Minibinder design against a Neoptera ferroxidase

Target, a ferroxidase from Neoptera: MKYRLELLRDQLFVASLSRKLSICTGPLYVPAEGIEPVVFEKICSETLESLFEYFEELIDQSPQLKGADITFSDGVLTVALGSNYGTYVINRQTPNKQIWLSSPISGPKRYDLELKNGGYWVYKHDGVSLHNLLQNEISKIVDNVDFKSCAHSVV

Starting minibinder: MKLNSLTAIRNTPNSVFLSLQVDDLENGLTADLNIIATGNVSVDEAKEHIRKAVSEGDTLDEFFEKLLEIAEEKDLEFQVMMNRYPQ

Predicted structure:
């Protein structure tokens, strides 16, 4: 059976082949809206490093997260919160100038860089920022979460 | 297709997160994929399923056809996020 992806190239779209396979794909490589690679790399690196440091603080200070593990290597931030809460993966996607999120609660999302106000990361489908999503989800696990303190956070 | 990288970790008790990059040489594309495999599957089994789908598919379309066959056979669900770009 031949399967065509042509209908997906111009939109953010979830294609469901059956109940057992769903695909969220973007258009075939489209240059970002004039964002310079060095600007993307700087903001993305600052974002991920800041998130790494903040999650380290949360894990260290939160008894609910005892046994959690966090790693950051090669643009991939992995926050393993244990079997009760799951694992967040946040990674750099340089070719599309995006940050990708895999949330155990809300699933996969691709975030685009919005340069206004010094830069922040937005999911275009619903307009919710990366840090706002994390604020909402992580606040259900630990008290006194404040992702507004992270670099490039717009809540 | 050619598998350039594959990593996998336990996402929840019922799911495995996989991150991979593949070359679809027939179409001249590289693709980055994040996949959540949901069901009764170990990290090693999920990796093996992905390697099988990559080895048996010549294109991204065939890879997804093979992945769907595995999902039906093993009673799994796959959620895929993909970006593709020219080589």
């Amino acid at each position: 059976m031949k399967y065509r992806l042509e209908l997906l190239r111009d939109q953010l779209f979830v294609a469901s082949l059956s109940r057992k396979l769903s695909i969220c794909t973007g258009p075939l490589y489209v240059p970002a809206e004039g964002i310079e690679p060095v600007v993307f790399e700087k903001i993305c690196s600052e974002t991920l490093e800041s998130l790494f440091e903040y999650f380290e603080e949360l894990i260290d200070q939160s008894p609910q997260l005892k046994g959690a593990d966090i790693t950051f290597s090669d643009g991939v931030l992995t926050v393993a919160l244990g079997s009760n809460y799951g694992t967040y993966v946040i990674n750099r996607q340089t070719p599309n100038k995006q940050i990708w999120l895999s949330s155990p609660i809300s699933g996969p999302k691709r975030y685009d860089l919005e340069l206004k106000n010094g830069g922040y990361w937005v999911y275009k489908h619903d307009g919710v920022s990366l840090h706002n999503l994390l604020q909402n989800e992580i606040s259900k696990i630990v008290d006194n979460v404040d992702f507004k303190s992270c670099a490039h956070s717009v809540v | 297709m050619k598998l350039n990288s594959l990593t996998a970790i336990r996402n929840t008790p019922n799911s495995v997160f996989l991150s991979l990059q593949v070359d679809d040489l027939e179409n001249g594309l590289t693709a980055d994929l994040n996949i959540i495999a949901t069901g009764n599957v170990s990290v090693d089994e999920a990796k093996e399923h992905i390697r099988k789908a990559v080895s048996e598919g010549d294109t991204l379309d065939e890879f997804f056809e093979k992945l769907l066959e595995i999902a039906e056979e093993k009673d799994l669900e796959f959620q895929v996020m993909m970006n593709r770009y020219p080589q």

All structures and binding changes described here were predicted by a computer model, not measured.

Step 1. Against the starting design, the I9V + E72F variant roughly tied on predicted affinity. In the binder's first strand, I9 had only grazed target T78, T87 and V89, and the shorter valine still grazed T78 and V89. In the second helix, F72 lay against target K20, which the glutamate had hardly reached. The added contact brought no net benefit, and neither mutation was kept.

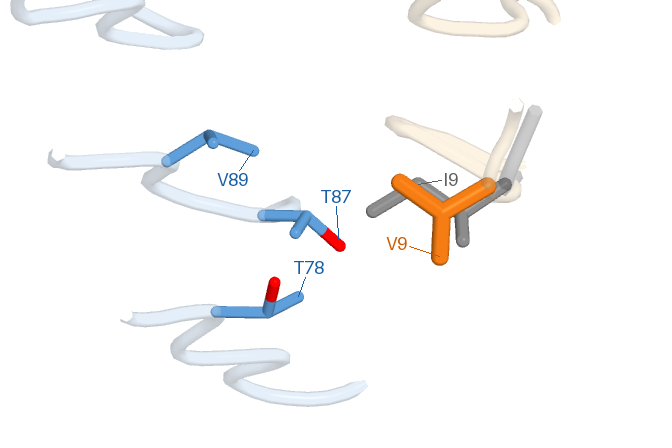
I9V beside target T78, T87 and V89, with the old side chain in gray, the new one in orange and target residues in blue. Dashes in these pictures mark polar contacts in a single prediction; the text follows the consensus of the predictions, so the two can differ.

Step 2. The binder bearing N11Q was predicted to stick to the target far better than the starting design. N11, in the first strand, had bonded to target T87 backbone to backbone. Glutamine kept that link, added hydrogen bonds to the backbones of target T87 and S102, and rested against T87 and P104. Its extra methylene probably brought the amide within reach of these partners, outweighing hydrogen bonds lost at binder M82 and N83. This variant became the running best.

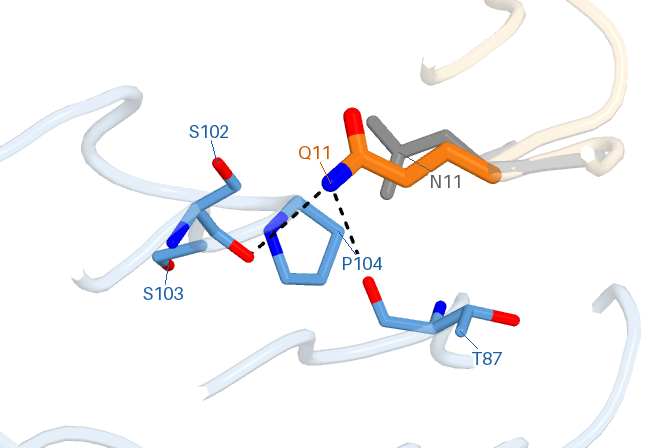
N11Q with target T87, S102, S103 and P104.

Step 3. Against the running best, P13G + F64E was predicted to leave a poorer binder. The loop residue P13 had brushed target S83, whereas glycine made no lasting contact. In the second helix, F64 had covered target L5 and I23, and glutamate reached only I23. A charge on this hydrophobic patch was a plausible cost, but so was a more flexible loop. Both mutations were dropped.

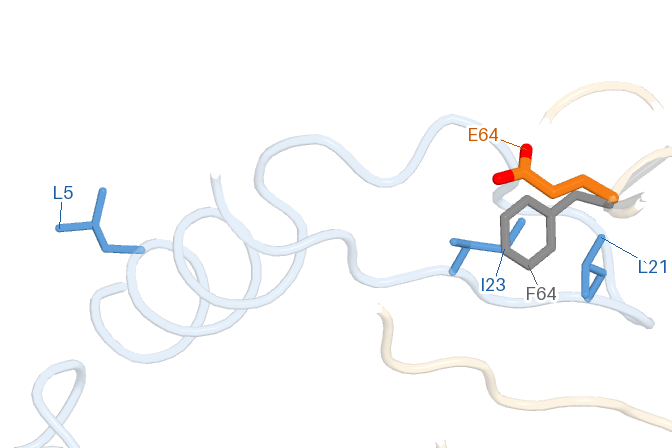
F64E with target L5, L21 and I23.

Step 4. The N34Q + N83D variant beat the running best on predicted affinity. In the third strand, Q34 preserved the asparagine's hydrogen bond to target N91 and its contact with W100. In the fourth, D83 still bonded to target N96 and added a salt bridge to R110. That charge pairing may explain the gain, though neither mutation was tried alone. Elsewhere, binder Q79 gained hydrogen bonds to target S102 and S103, while Q11 let go of T87. Both mutations joined N11Q in the running best.

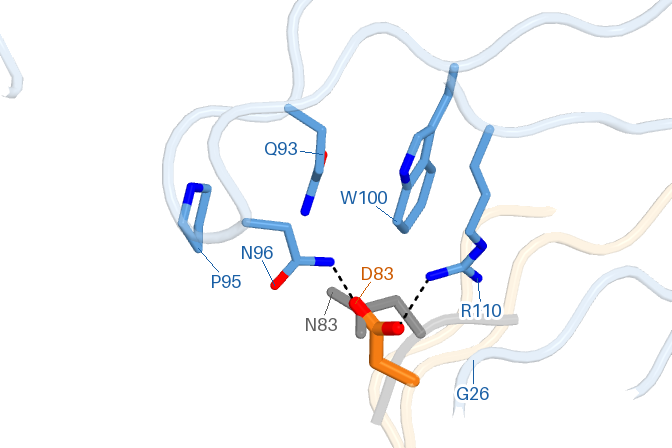
N83D with target Q93, N96, W100 and R110.

Step 5. With Q11V + A71D, the binder was expected to stick far worse than the running best. Q11 had by now been hydrogen-bonding to target T78; valine, which has no polar side-chain group, lost touch with the target. In the second helix, A71 had sat against target K20, while D71 formed a salt bridge with R19. The binder moved, losing its F64 and L68 contacts with target I23 and L21 and the salt bridge from its D75 to K20. The new charge pair apparently could not compensate, and the mutations were discarded.

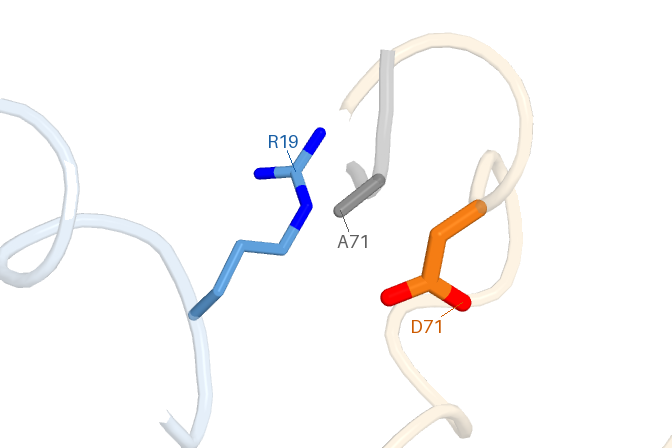
A71D near target R19, with the old binder overlaid on the new pose.

Step 6. Q34I was predicted to leave a much poorer binder than the running best. Glutamine had bonded to target N91 and leaned on W100. Isoleucine ended up against target L28 and Y29 in a different binding position, and binder F17 and I36 came away from target V89. The amide's bond to N91 probably helped hold this sheet in place, which a branched hydrocarbon could not do. Q34 stayed.

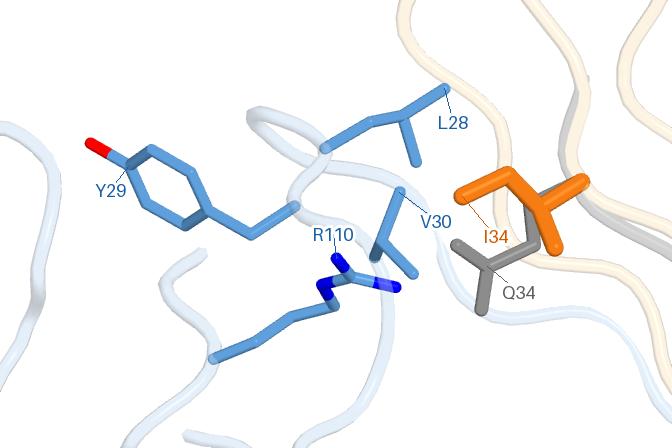
Q34I with target L28, Y29, V30 and R110, with the old binder overlaid on the new pose.

Step 7. Against the running best, the V80Y variant lost heavily on predicted affinity. V80 sat in the binder's fourth strand, pairing its backbone with target S22 and C24 and resting its side chain on I23. With tyrosine, the model could not place the binder reliably, so the new contacts were unknown. The ring may have been too bulky for such closely paired strands, and it was rejected.

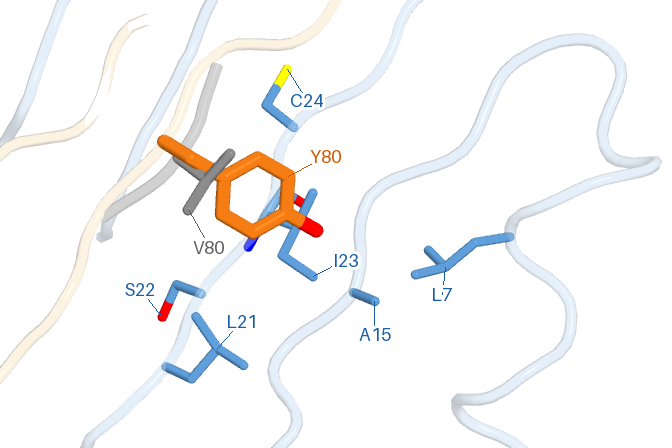
V80Y near target L21, S22, I23 and C24, with the variant overlaid on the earlier design's pose.

Step 8. The binder bearing E65D + V80S was modelled as sticking far worse than the running best. Position 65, in the second helix, had no consistent target contact with either acid. S80 retained valine's backbone bonds and its contact with target I23, yet the binder shifted and lost its hold on target V89 and N91. The local contacts did not explain this. Serine may have supported the strand less well than valine, but E65D could also have contributed. Neither was kept.

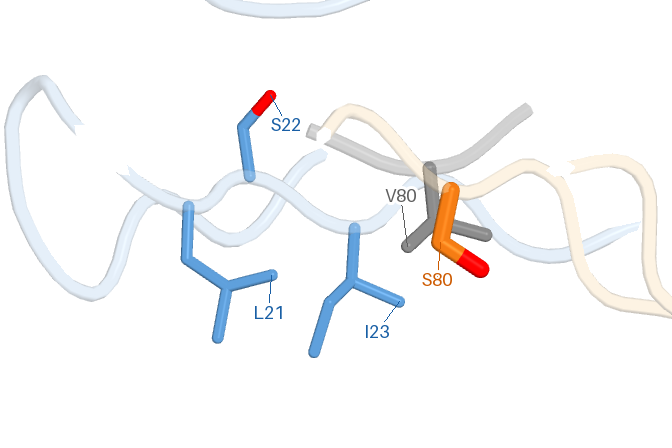
V80S with target L21, S22 and I23.

Step 9. Against the running best, Q34R + L68S was predicted to leave a much poorer binder. R34 still lay against target W100 but lacked the hydrogen bond to N91, as isoleucine had. In the second helix, L68 had nestled against target L21, whereas the small, polar serine only skimmed S18 and L21. Either the missing bond or the reduced hydrophobic contact could have been responsible, and both mutations were dropped.

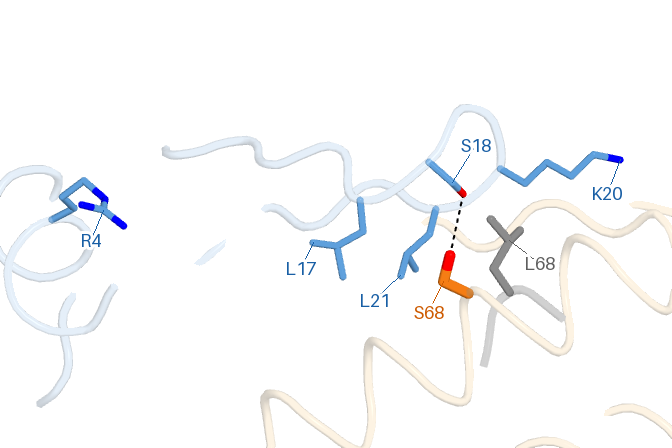
L68S with target S18, K20 and L21.

Step 10. The M82Y variant about tied with the running best on predicted affinity. M82, in the fourth strand, had held target C24, T25, G26 and R110 largely through backbone hydrogen bonds. Tyrosine kept the bonds to C24 and T25, lost the others and added contact with I23. Neighbouring binder M81 traded target C24, K109 and R110 for L101 and S102. The changes seemed to balance out, and methionine was retained.

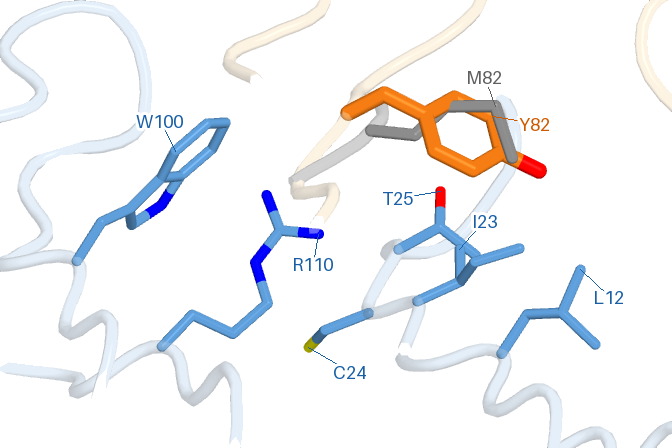
M82Y with target I23, C24, T25 and R110.

Step 11. Bearing Y85F, the binder was predicted to stick far worse than the running best. Y85, at the end of the fourth strand, had made only glancing contact with target L28, yet removing its hydroxyl left no dependable model of the complex. So light a contact did not account for the result, and the mutation was discarded.

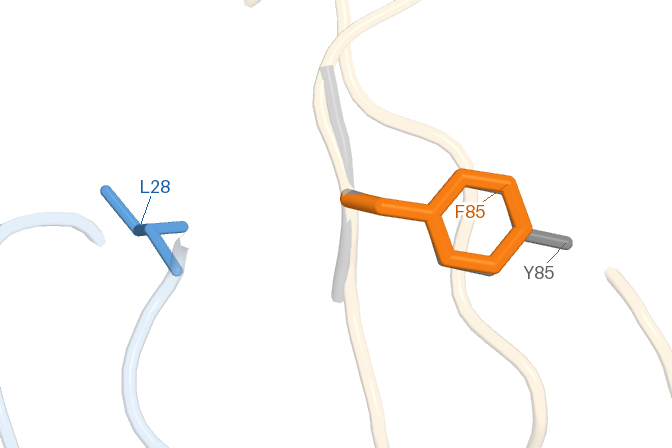
Y85F near target L28, with the variant overlaid on the earlier design's pose.

Step 12. E72S + V80K was expected to leave a far poorer binder than the running best. E72 had only brushed target K20, while V80 had sat in the strand pairing, against target I23. The variant's placement was too uncertain to read contacts from. Given the tyrosine and serine results, losing the compact, hydrophobic valine was the likelier cause, although E72S was never tested alone. Neither mutation went forward.

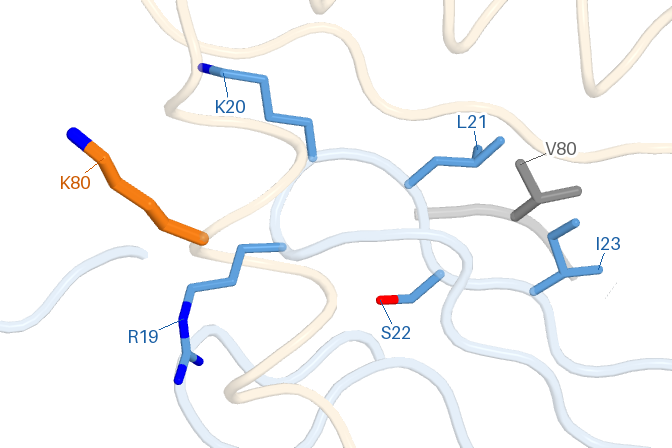
V80K near target K20, L21, S22 and I23, with the variant overlaid on the earlier design's pose.

Step 13. Against the running best, the Y85I variant lost by a wide margin on predicted affinity. Replacing the tyrosine beside target L28 again gave no trustworthy binding position. Both replacements lacked the hydroxyl, which hinted that it mattered, perhaps within the binder itself, but the target contacts offered no explanation. Y85 stayed.

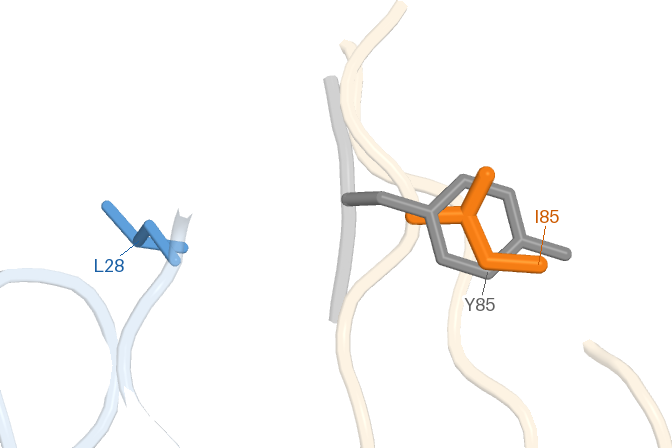
Y85I near target L28, with the variant overlaid on the earlier design's pose.

Step 14. The binder bearing D83E was predicted to stick less well than the running best. Glutamate kept aspartate's hydrogen bond to target N96, contact with W100 and salt bridge to R110. Farther away, binder Q11 regained target T87, while I36 left V89 and Q79 lost its bonds to S102 and S103. With the charge unchanged, the longer side chain may have nudged the sheet into a poorer fit. D83 was retained.

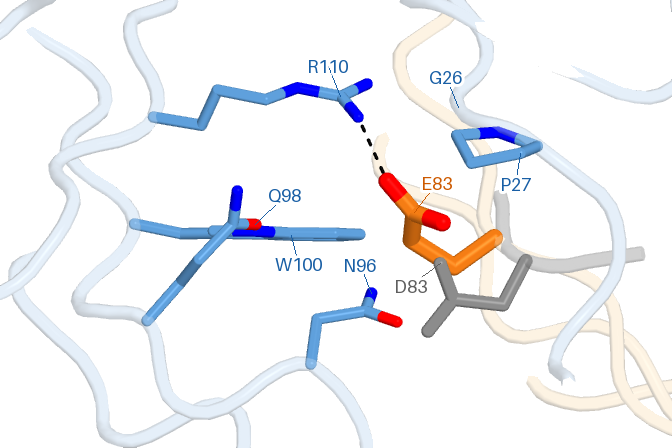
D83E with target N96, Q98, W100 and R110.

Step 15. Against the running best, Q79K was predicted to leave a better binder. Q79, in the fourth strand, had bonded to target S102 and the S103 backbone and touched G107 and P108. Lysine gave these up and merely grazed S22. However, the binder settled into a new position in which its Q11 again bonded to target T87. The gain may have come from that repositioning, since the lysine's own contacts did not explain it. The mutation was kept.

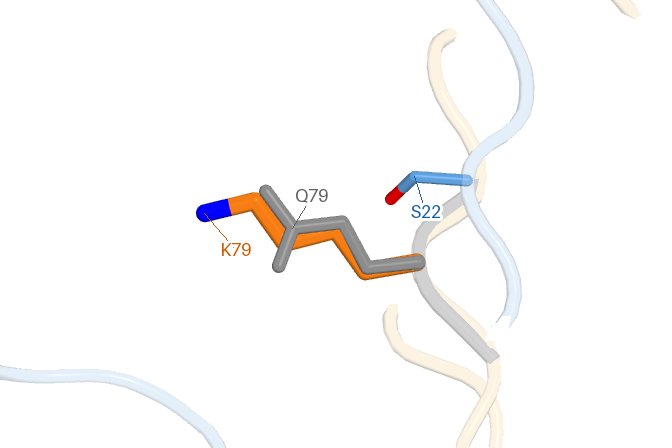
Q79K near target S22, with the old binder overlaid on the new pose.

The best design overall carried N11Q + N34Q + Q79K + N83D. It had a confidently modelled interface and was predicted to bind far better than the starting design.

Final minibinder: MKLNSLTAIRQTPNSVFLSLQVDDLENGLTADLQIIATGNVSVDEAKEHIRKAVSEGDTLDEFFEKLLEIAEEKDLEFKVMMDRYPQ

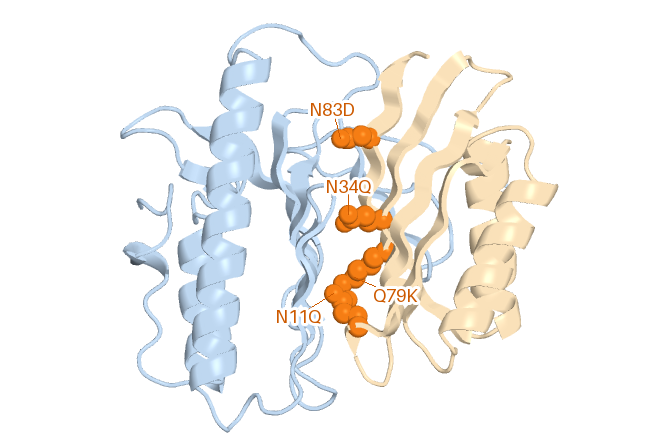
The final complex, with the target in pale blue, the binder in pale orange and side chains that differ from the start as orange spheres.

For this target, the predictions favored a strand that paired with target K20 to G26 through the backbones of binder F78, V80 and M82. Position 80 did best with a compact, hydrophobic valine against target I23, while position 82 also accepted tyrosine. Beside this strand, binder F64 and L68 covered the hydrophobic patch around target L21 and I23, and D75 formed a salt bridge with K20.

Across the target's sheet, the predictions favored glutamine at binder position 11 for reaching target T87 and S102, an amide at 34 for N91, and aspartate over glutamate at 83 for N96 and R110. Binder F17 and M81 supplied hydrophobic contact with target V89 and W100, respectively, though neither was varied. Lysine was preferred to glutamine at 79 despite making less contact.

The predictions argued against losing the amide at 34, replacing V80, or replacing Y85 with a purely hydrophobic residue. Valine at 11 and polar residues at 64, 68 or 71 also looked unfavorable, though each was tried only alongside another mutation.